Scientist: The target is a HicA family toxin from an unclassified Parcubacteria group organism. How does the starting nanobody sit on it?

Target: MQPDIPSDCSQKRFLKACKKAGLIIDYYGGKGSHAKAIDPKTNQFITVQNKLHRIIIKEKIKILNAWGYIISL

Starting nanobody: QVQLQESGGGLVQAGSSLRLACAATGSTFGLPQMGWYRQAPGKQRGMVAIITIRGVARYADSVKGRFTISRDNAKNTVYLQMNSLKPEDTATYYCHALRVREVGDRAKEYDYWGQGTQVTVSS

Predicted complex (target, then binder):
């Protein structure tokens, strides 16, 4: 059971936390409203939608943790 | 799509040390946990030691203080330093890795196992 994710976590807030953790942010990758958070060690990335529900944020964090990043929201 | 190659097993006398190594190759990004399990004949496979990508280790009670797990993330390799070996440590030792991938915005987990390396401790 994961701790609560803030209900007000916006794309902007989430991407800021990713950048602070060391990910590279590509605001225009994938065209339109989706951004990419890129692991510079591997060039793997996740997409970060402009509308984020709490469950999706948890899944994205789980993936980033698996790459070795700690995300502080 | 992850391959695990164990090495370092063998036959040793009680009180001796051995160091096991396991290298992960293939699609090796997203490995939040690696570890060692063992199975003696007629017994179930059991956890020996696990270590996370951030270096947090956990041990079975029977090996605490004698075994040390470590991990080199750049090489995707996990090591088990086994000191003060006892006949009861005799088993096939299996490397394990957990992989996490994004599939449809979900984190999906995959388990990978090595073929095992024999450790035999004679009295």
């Amino acid at each position: 059971m994961q701790p609560d994710i803030p209900s007000d976590c916006s794309q902007k807030r989430f991407l800021k936390a990713c950048k602070k953790a060391g990910l590279i942010i590509d605001y225009y990758g994938g065209k339109g409203s989706h951004a990419k958070a890129i692991d510079p060690k591997t060039n793997q990335f996740i997409t970060v939608q402009n509308k984020l529900h709490r469950i999706i944020i948890k899944e994205k964090i789980k993936i980033l943790n698996a790459w070795g990043y700690i995300i502080s929201l | 799509q992850v391959q695990l190659q164990e090495s370092g097993g063998g036959l040793v006398q009680a009180g001796s040390s051995l160091r096991l190594a396991c290298a992960a190759t293939g699609s090796t990004f997203g490995l939040p946990q690696m570890g060692w399990y063992r199975q003696a004949p007629g017994k179930q496979r059991g956890m020996v030691a696990i270590i996370t990508i951030r270096g947090v280790a956990r041990y079975a009670d029977s090996v605490k203080g004698r075994f040390t797990i470590s991990r080199d993330n750049a090489k995707n390799t996990v090591y088990l330093q086994m000191n003060s070996l006892k006949p009861e440590d005799t088993a096939t030792y299996y490397c394990h890795a957990l992989r996490v991938r994004e599939v449809g915005d979900r984190a999906k987990e995959y388990d990978y196992w090595g073929q095992g390396t024999q450790v035999t401790v004679s009295s």

Colleague: Every structure and outcome here is a model's prediction, plausible but untested. Numbering is sequential along each chain, with no antibody scheme. In CDR3, Val100, Glu102, Asp105 and Ala107 lie along the target helix bearing Ile56, Glu59, Lys60 and Ile63, with both acidic residues forming salt bridges to Lys60. Phe29 of CDR1 rests on target Thr42 and Gln44, while Ile53 and Arg54 of CDR2 reach target Gly68.

Scientist: What does isoleucine in place of Ala107 do?

Colleague: It ranks worse, and the model cannot place the nanobody reliably. Ala107 sits against target Lys62 and Ile63 while its backbone hydrogen-bonds to Glu59. A branched side chain probably needs more room than that close approach allows.

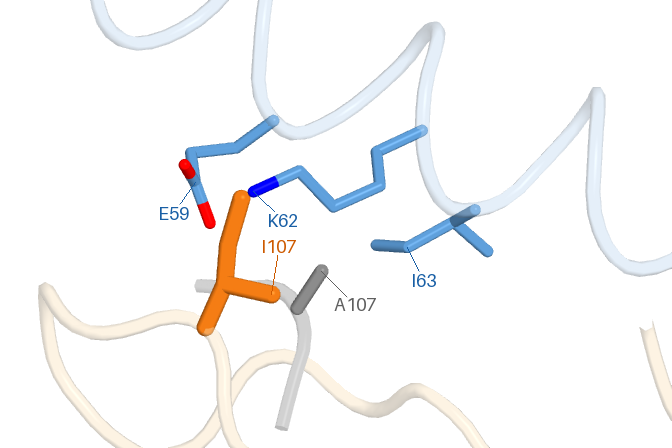
Isoleucine in place of Ala107 near target Glu59, Lys62 and Ile63, with the old side chain gray, the new one orange and target residues blue. Here and below, any dashes link polar atoms that lie close in one sampled model; the discussion ignores those that don't recur across predictions.

Scientist: And alanine in place of Pro32, in CDR1?

Colleague: That ranks better and becomes the working design. Either residue touches target Ala66, so the gains are in CDR3: Val100's backbone now hydrogen-bonds to target Trp67, and Glu102 and Asp105 bond to target Thr47. Removing the rigid ring may let the loops settle differently.

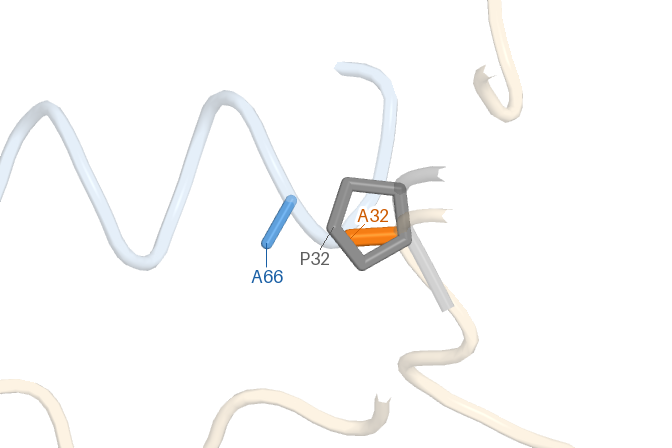
Alanine in place of Pro32, beside target Ala66.

Scientist: How about proline in place of Arg101, glutamate in place of Asp105 and tyrosine in place of Arg106?

Colleague: The trio ranks far worse, with no dependable placement. Asp105 had linked target Thr47, Gln49 and Lys60, Arg106 had leaned on Glu59, and Arg101 had only grazed the target. A longer acid might overshoot those partners, or proline might bend CDR3, but the effects cannot be separated.

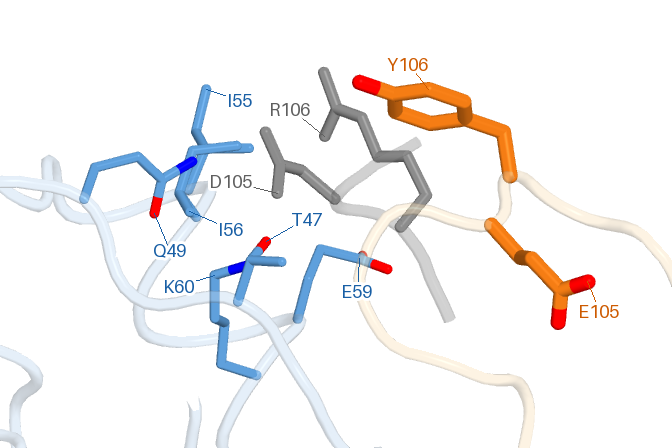
Glutamate in place of Asp105 and tyrosine in place of Arg106, near target Gln49, Glu59 and Lys60.

Scientist: What about proline in place of Ala32, asparagine in place of Arg99 and threonine in place of Arg106?

Colleague: This ranks better, and all three carry forward. Asn99 hydrogen-bonds to target Gln44, where arginine had no lasting partner, and Thr106 only brushes the helix. The restored Pro32 now lies against target Thr42 and Trp67 instead of Ala66. Gly30 gains a backbone-to-backbone bond with target Thr42, and Ile53 meets target Lys41, although Asp105 loses Thr47. No single swap earns the credit, but proline's value seems to depend on its surroundings.

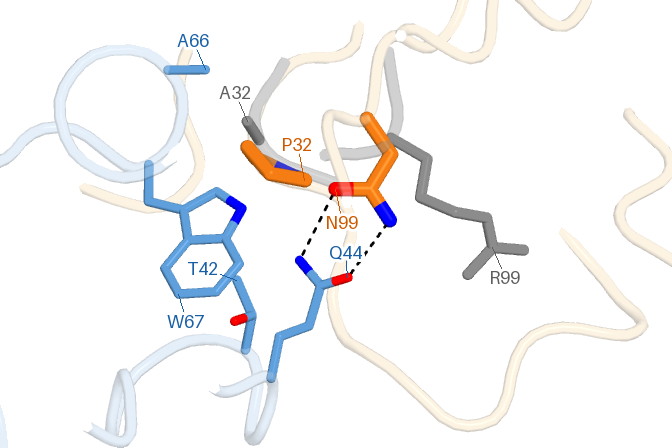
Proline in place of Ala32 and asparagine in place of Arg99, with target Thr42, Gln44 and Trp67.

Scientist: Take serine in place of Asp105 with lysine in place of Ala107.

Colleague: Far worse is how that ranks, and the docking becomes uncertain. Asp105 had been resting on target Ile56, and Ala107 on Lys62 and Ile63. Lysine would bring bulk and positive charge beside Lys62, a plausible problem, though serine could contribute too.

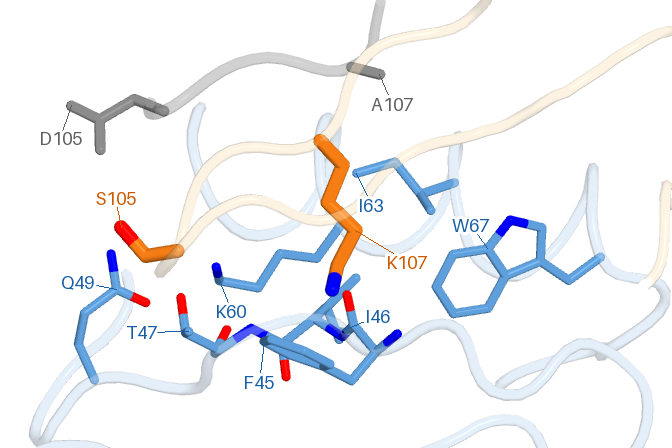
Serine in place of Asp105 and lysine in place of Ala107, with target Gln49, Lys60 and Ile63.

Scientist: Glycine in place of Pro32, aspartate in place of Ile53 and leucine in place of Thr106?

Colleague: The combination ranks far worse and finds no reliable fit. Pro32 and Ile53 had both covered target Thr42, while Thr106 contributed little contact. Glycine and aspartate would remove nonpolar surface there, which may explain the drop.

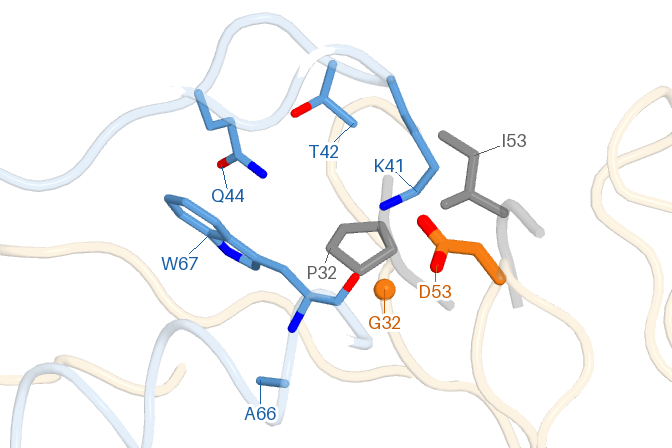
Glycine in place of Pro32 and aspartate in place of Ile53, near target Lys41, Thr42 and Trp67.

Scientist: What happens with lysine in place of Arg54, in CDR2?

Colleague: It ranks far worse despite keeping the charge. Arginine forms a salt bridge with target Asp39, lies against Lys41 and Tyr69, and hydrogen-bonds to Tyr69 and the Trp67 backbone. Lysine merely touches target Gly68, and CDR1 loses contacts with Thr42 and Asn43. Arginine's broad, flat tip can serve several partners at once, which lysine's amine apparently cannot do here.

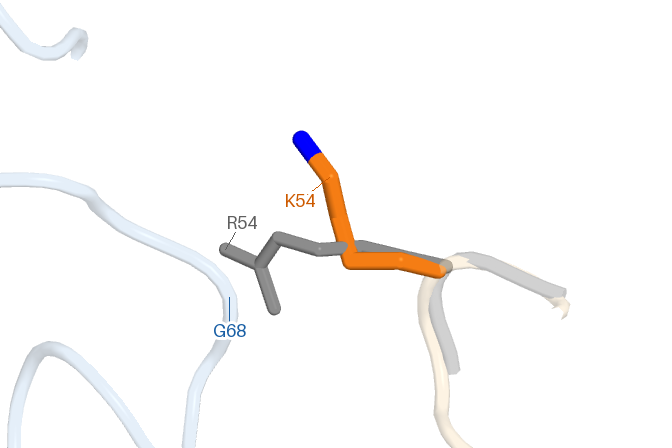
Lysine in place of Arg54, with target Gly68.

Scientist: Suppose we put tryptophan in place of Glu102, lysine in place of Asp105 and histidine in place of Thr106.

Colleague: That round ranks far worse, leaving the nanobody's position unresolved. Glu102 had nestled against target Ile46 and Ile63, hydrogen-bonded to Thr47 and paired with Lys60. Tryptophan cannot form that salt bridge, and Lys105 would add positive charge near Lys60. Both are suspects, and histidine is not cleared.

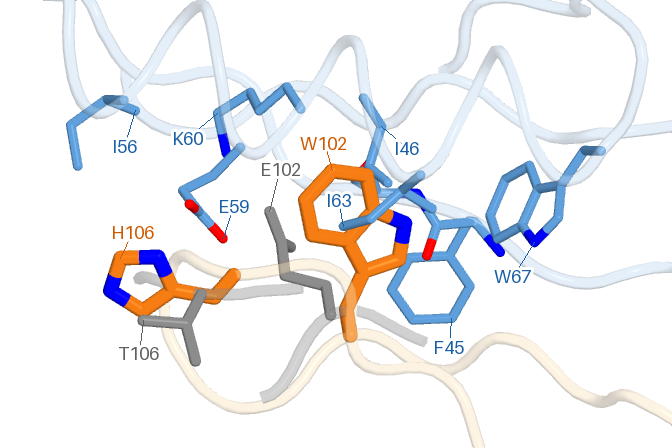
Tryptophan in place of Glu102 and histidine in place of Thr106, near target Ile46, Lys60 and Ile63.

Scientist: And serine in place of Gly30, tyrosine in place of Pro32 and leucine in place of Glu109?

Colleague: These also rank far worse, without a trustworthy complex. Gly30 and Pro32 had held CDR1 close to target Thr42, while Glu109 in CDR3 only skimmed target Lys62. Tyrosine may be too large for proline's spot by target Trp67, though nothing isolates it.

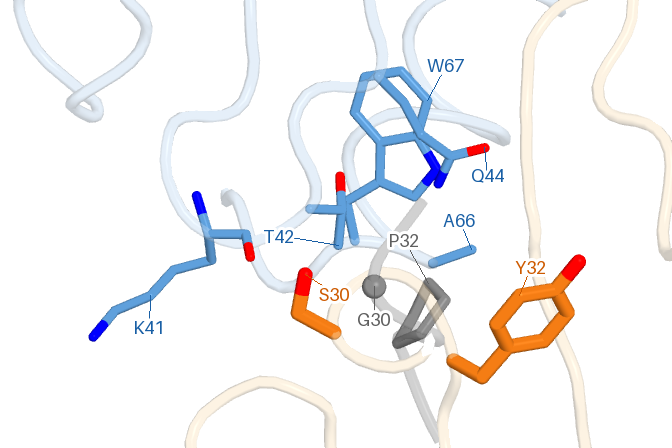
Serine in place of Gly30 and tyrosine in place of Pro32, near target Thr42 and Trp67.

Scientist: How does leucine in place of Phe29 fare alongside glutamate in place of Asn99?

Colleague: The pair ranks far worse, and no clear arrangement emerges. Phe29 had lain across target Asn43 and Gln44, and Asn99 had hydrogen-bonded to Gln44. Trading a flat ring for a branched chain, or a short amide for a longer acid, could disturb that strand contact.

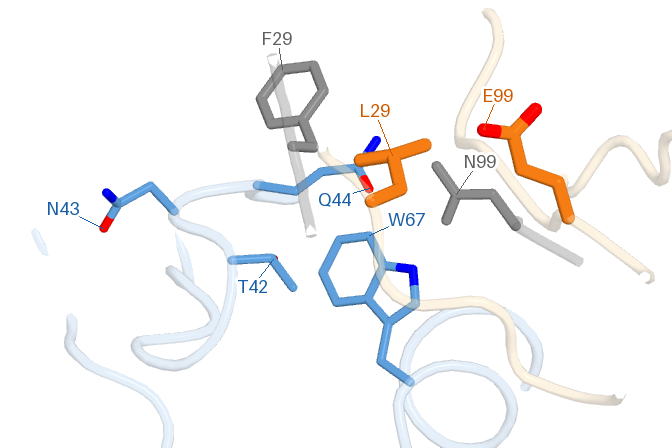
Leucine in place of Phe29 and glutamate in place of Asn99, by target Asn43 and Gln44.

Scientist: What of serine in place of Pro32, serine in place of Asn99 and histidine in place of Arg101?

Colleague: The set ranks worse. Ser32 touches target Ala66 instead of Thr42 and Trp67, Ser99 misses target Gln44, and His101 stays as peripheral as arginine. Gly30 loses its bond to Thr42, and Arg54 returns to target Gly68 and Ile70. The nanobody appears to slip back toward its starting position.

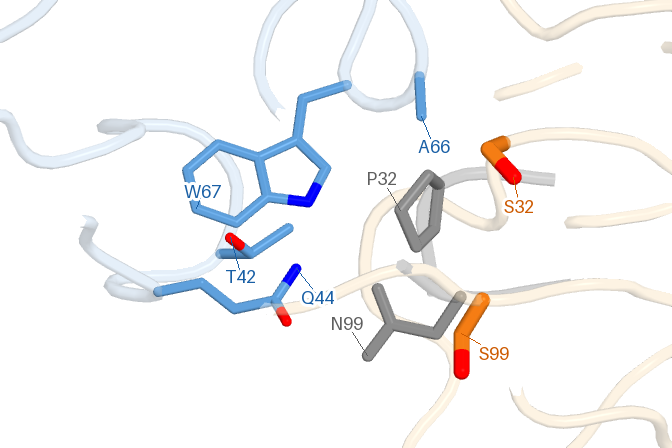
Serine in place of both Pro32 and Asn99, with target Gln44, Ala66 and Trp67.

Scientist: Asparagine in place of Ala107, alone?

Colleague: It ranks far worse. Asparagine hydrogen-bonds to target Glu59 and touches Ile63, but alanine's backbone bond and Lys62 contact are gone. Together with the isoleucine and lysine results, this suggests a size limit, whatever the polarity.

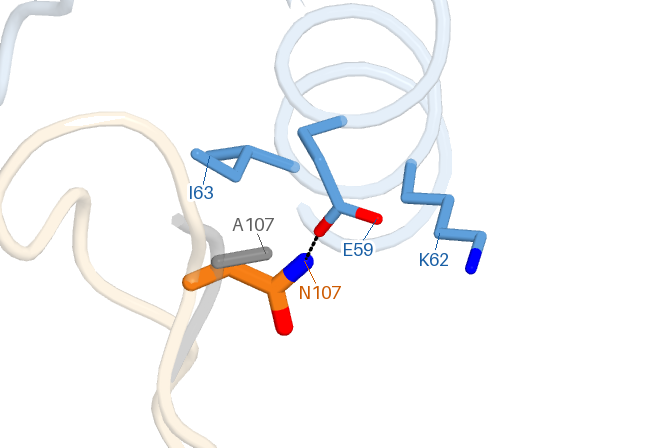
Asparagine in place of Ala107, against target Glu59, Lys62 and Ile63.

Scientist: And arginine in place of Gly30 with glutamine in place of Glu109?

Colleague: The pair ranks better, giving a new working design. Arg30 keeps the backbone bond to target Thr42, rests against that residue, and adds hydrogen bonds to the backbone of target Pro40 and Lys41. Gln109 has no persistent partner, and Arg54 loses its Lys41 contact. Arginine's reach to the loop's carbonyls is the likelier benefit, although the swaps are not tested apart.

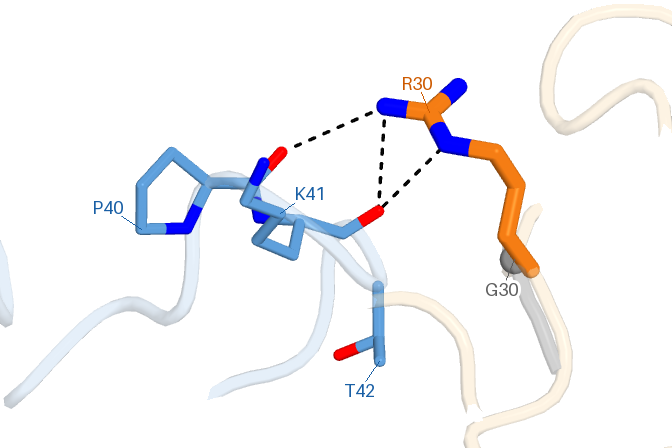
Arginine in place of Gly30, beside target Pro40, Lys41 and Thr42.

Scientist: What about asparagine in place of Asp105?

Colleague: The ranking is about level, so aspartate stays. Asparagine keeps the contact with target Ile56 but drops the hydrogen bond that aspartate now makes to Gln49. Elsewhere, Arg54 comes near the similarly charged target Lys41. Negative charge at 105 seems dispensable in this design, at least when the shape is preserved.

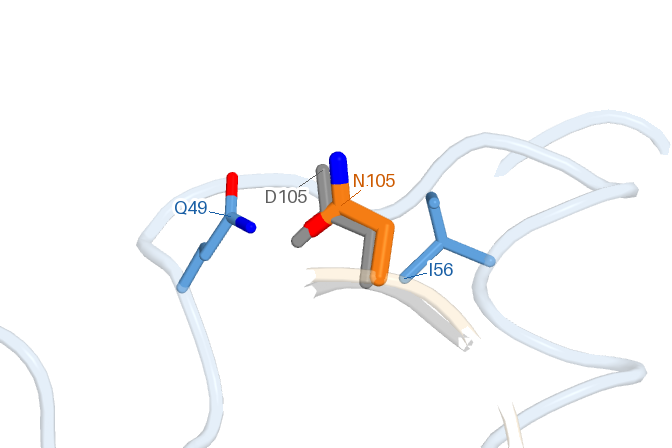
Asparagine in place of Asp105, near target Gln49 and Ile56.

Scientist: Serine in place of Arg30 and tyrosine in place of Thr106?

Colleague: Together they rank far worse. Tyr106 leans on target Glu59, but Ser30 only skims the loop that arginine had bonded to. Pro32 and Ile53 lose target Thr42, and Asp105 loses Gln49. A looser hold on that loop is a reasonable explanation, though tyrosine may share the blame.

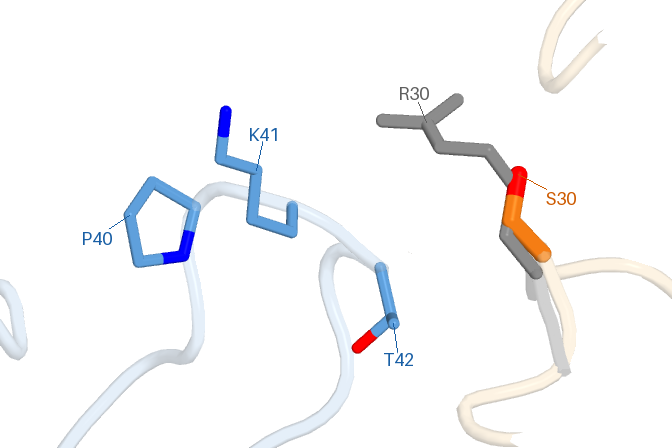
Serine in place of Arg30, with target Pro40, Lys41 and Thr42.

Scientist: How does threonine in place of Val100 do?

Colleague: It ranks worse. Threonine keeps valine's contacts with target Ile63 and Ala66 and the backbone bond to Trp67, so the local contacts do not explain it. A hydroxyl may be unwelcome on this nonpolar patch. Farther off, Arg30 loses target Pro40 and Pro32 loses Trp67.

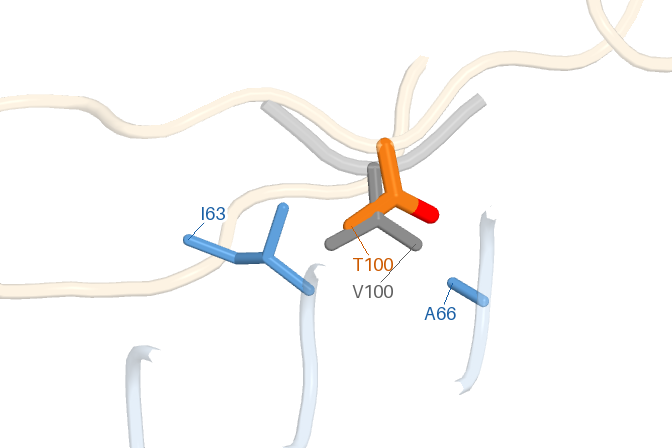
Threonine in place of Val100, against target Ile63 and Ala66.

Scientist: Which design comes out best overall?

Colleague: The working design carrying Arg30, Asn99, Thr106 and Gln109, with Pro32 restored. It ranks far better than the start, and its predicted interface is confident.

Final nanobody: QVQLQESGGGLVQAGSSLRLACAATGSTFRLPQMGWYRQAPGKQRGMVAIITIRGVARYADSVKGRFTISRDNAKNTVYLQMNSLKPEDTATYYCHALNVREVGDTAKQYDYWGQGTQVTVSS

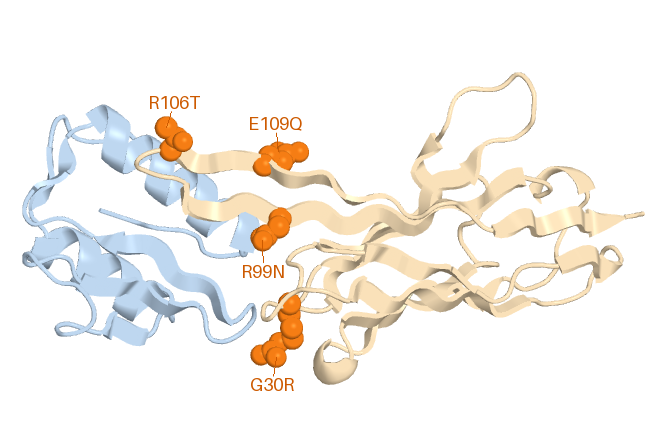
The final complex, with the target pale blue, the nanobody pale orange and side chains that differ from the start as orange spheres.

Scientist: So what does this target want from a binder?

Colleague: Along the target helix, the predictions favor nonpolar Val100 against Ile63 and Ala66, tiny Ala107 beside Glu59 and Lys62, and Glu102 joining Thr47 and Lys60. Position 105 accepts aspartate or asparagine by target Ile56.

At the target's loop and strand from Pro40 to Gln44, they favor Arg30 for backbone hydrogen bonds, Pro32 and Ile53 for nonpolar cover, and Phe29 and Asn99 against Gln44. Arg54, which ends up against target Tyr69, is preferred over lysine.

The single swaps argue most clearly against enlarging Ala107, making Val100 polar or exchanging Arg54 for lysine. Bulk at 32 or 102 and positive charge at 105 also look unfavorable, but that evidence comes only from combined swaps.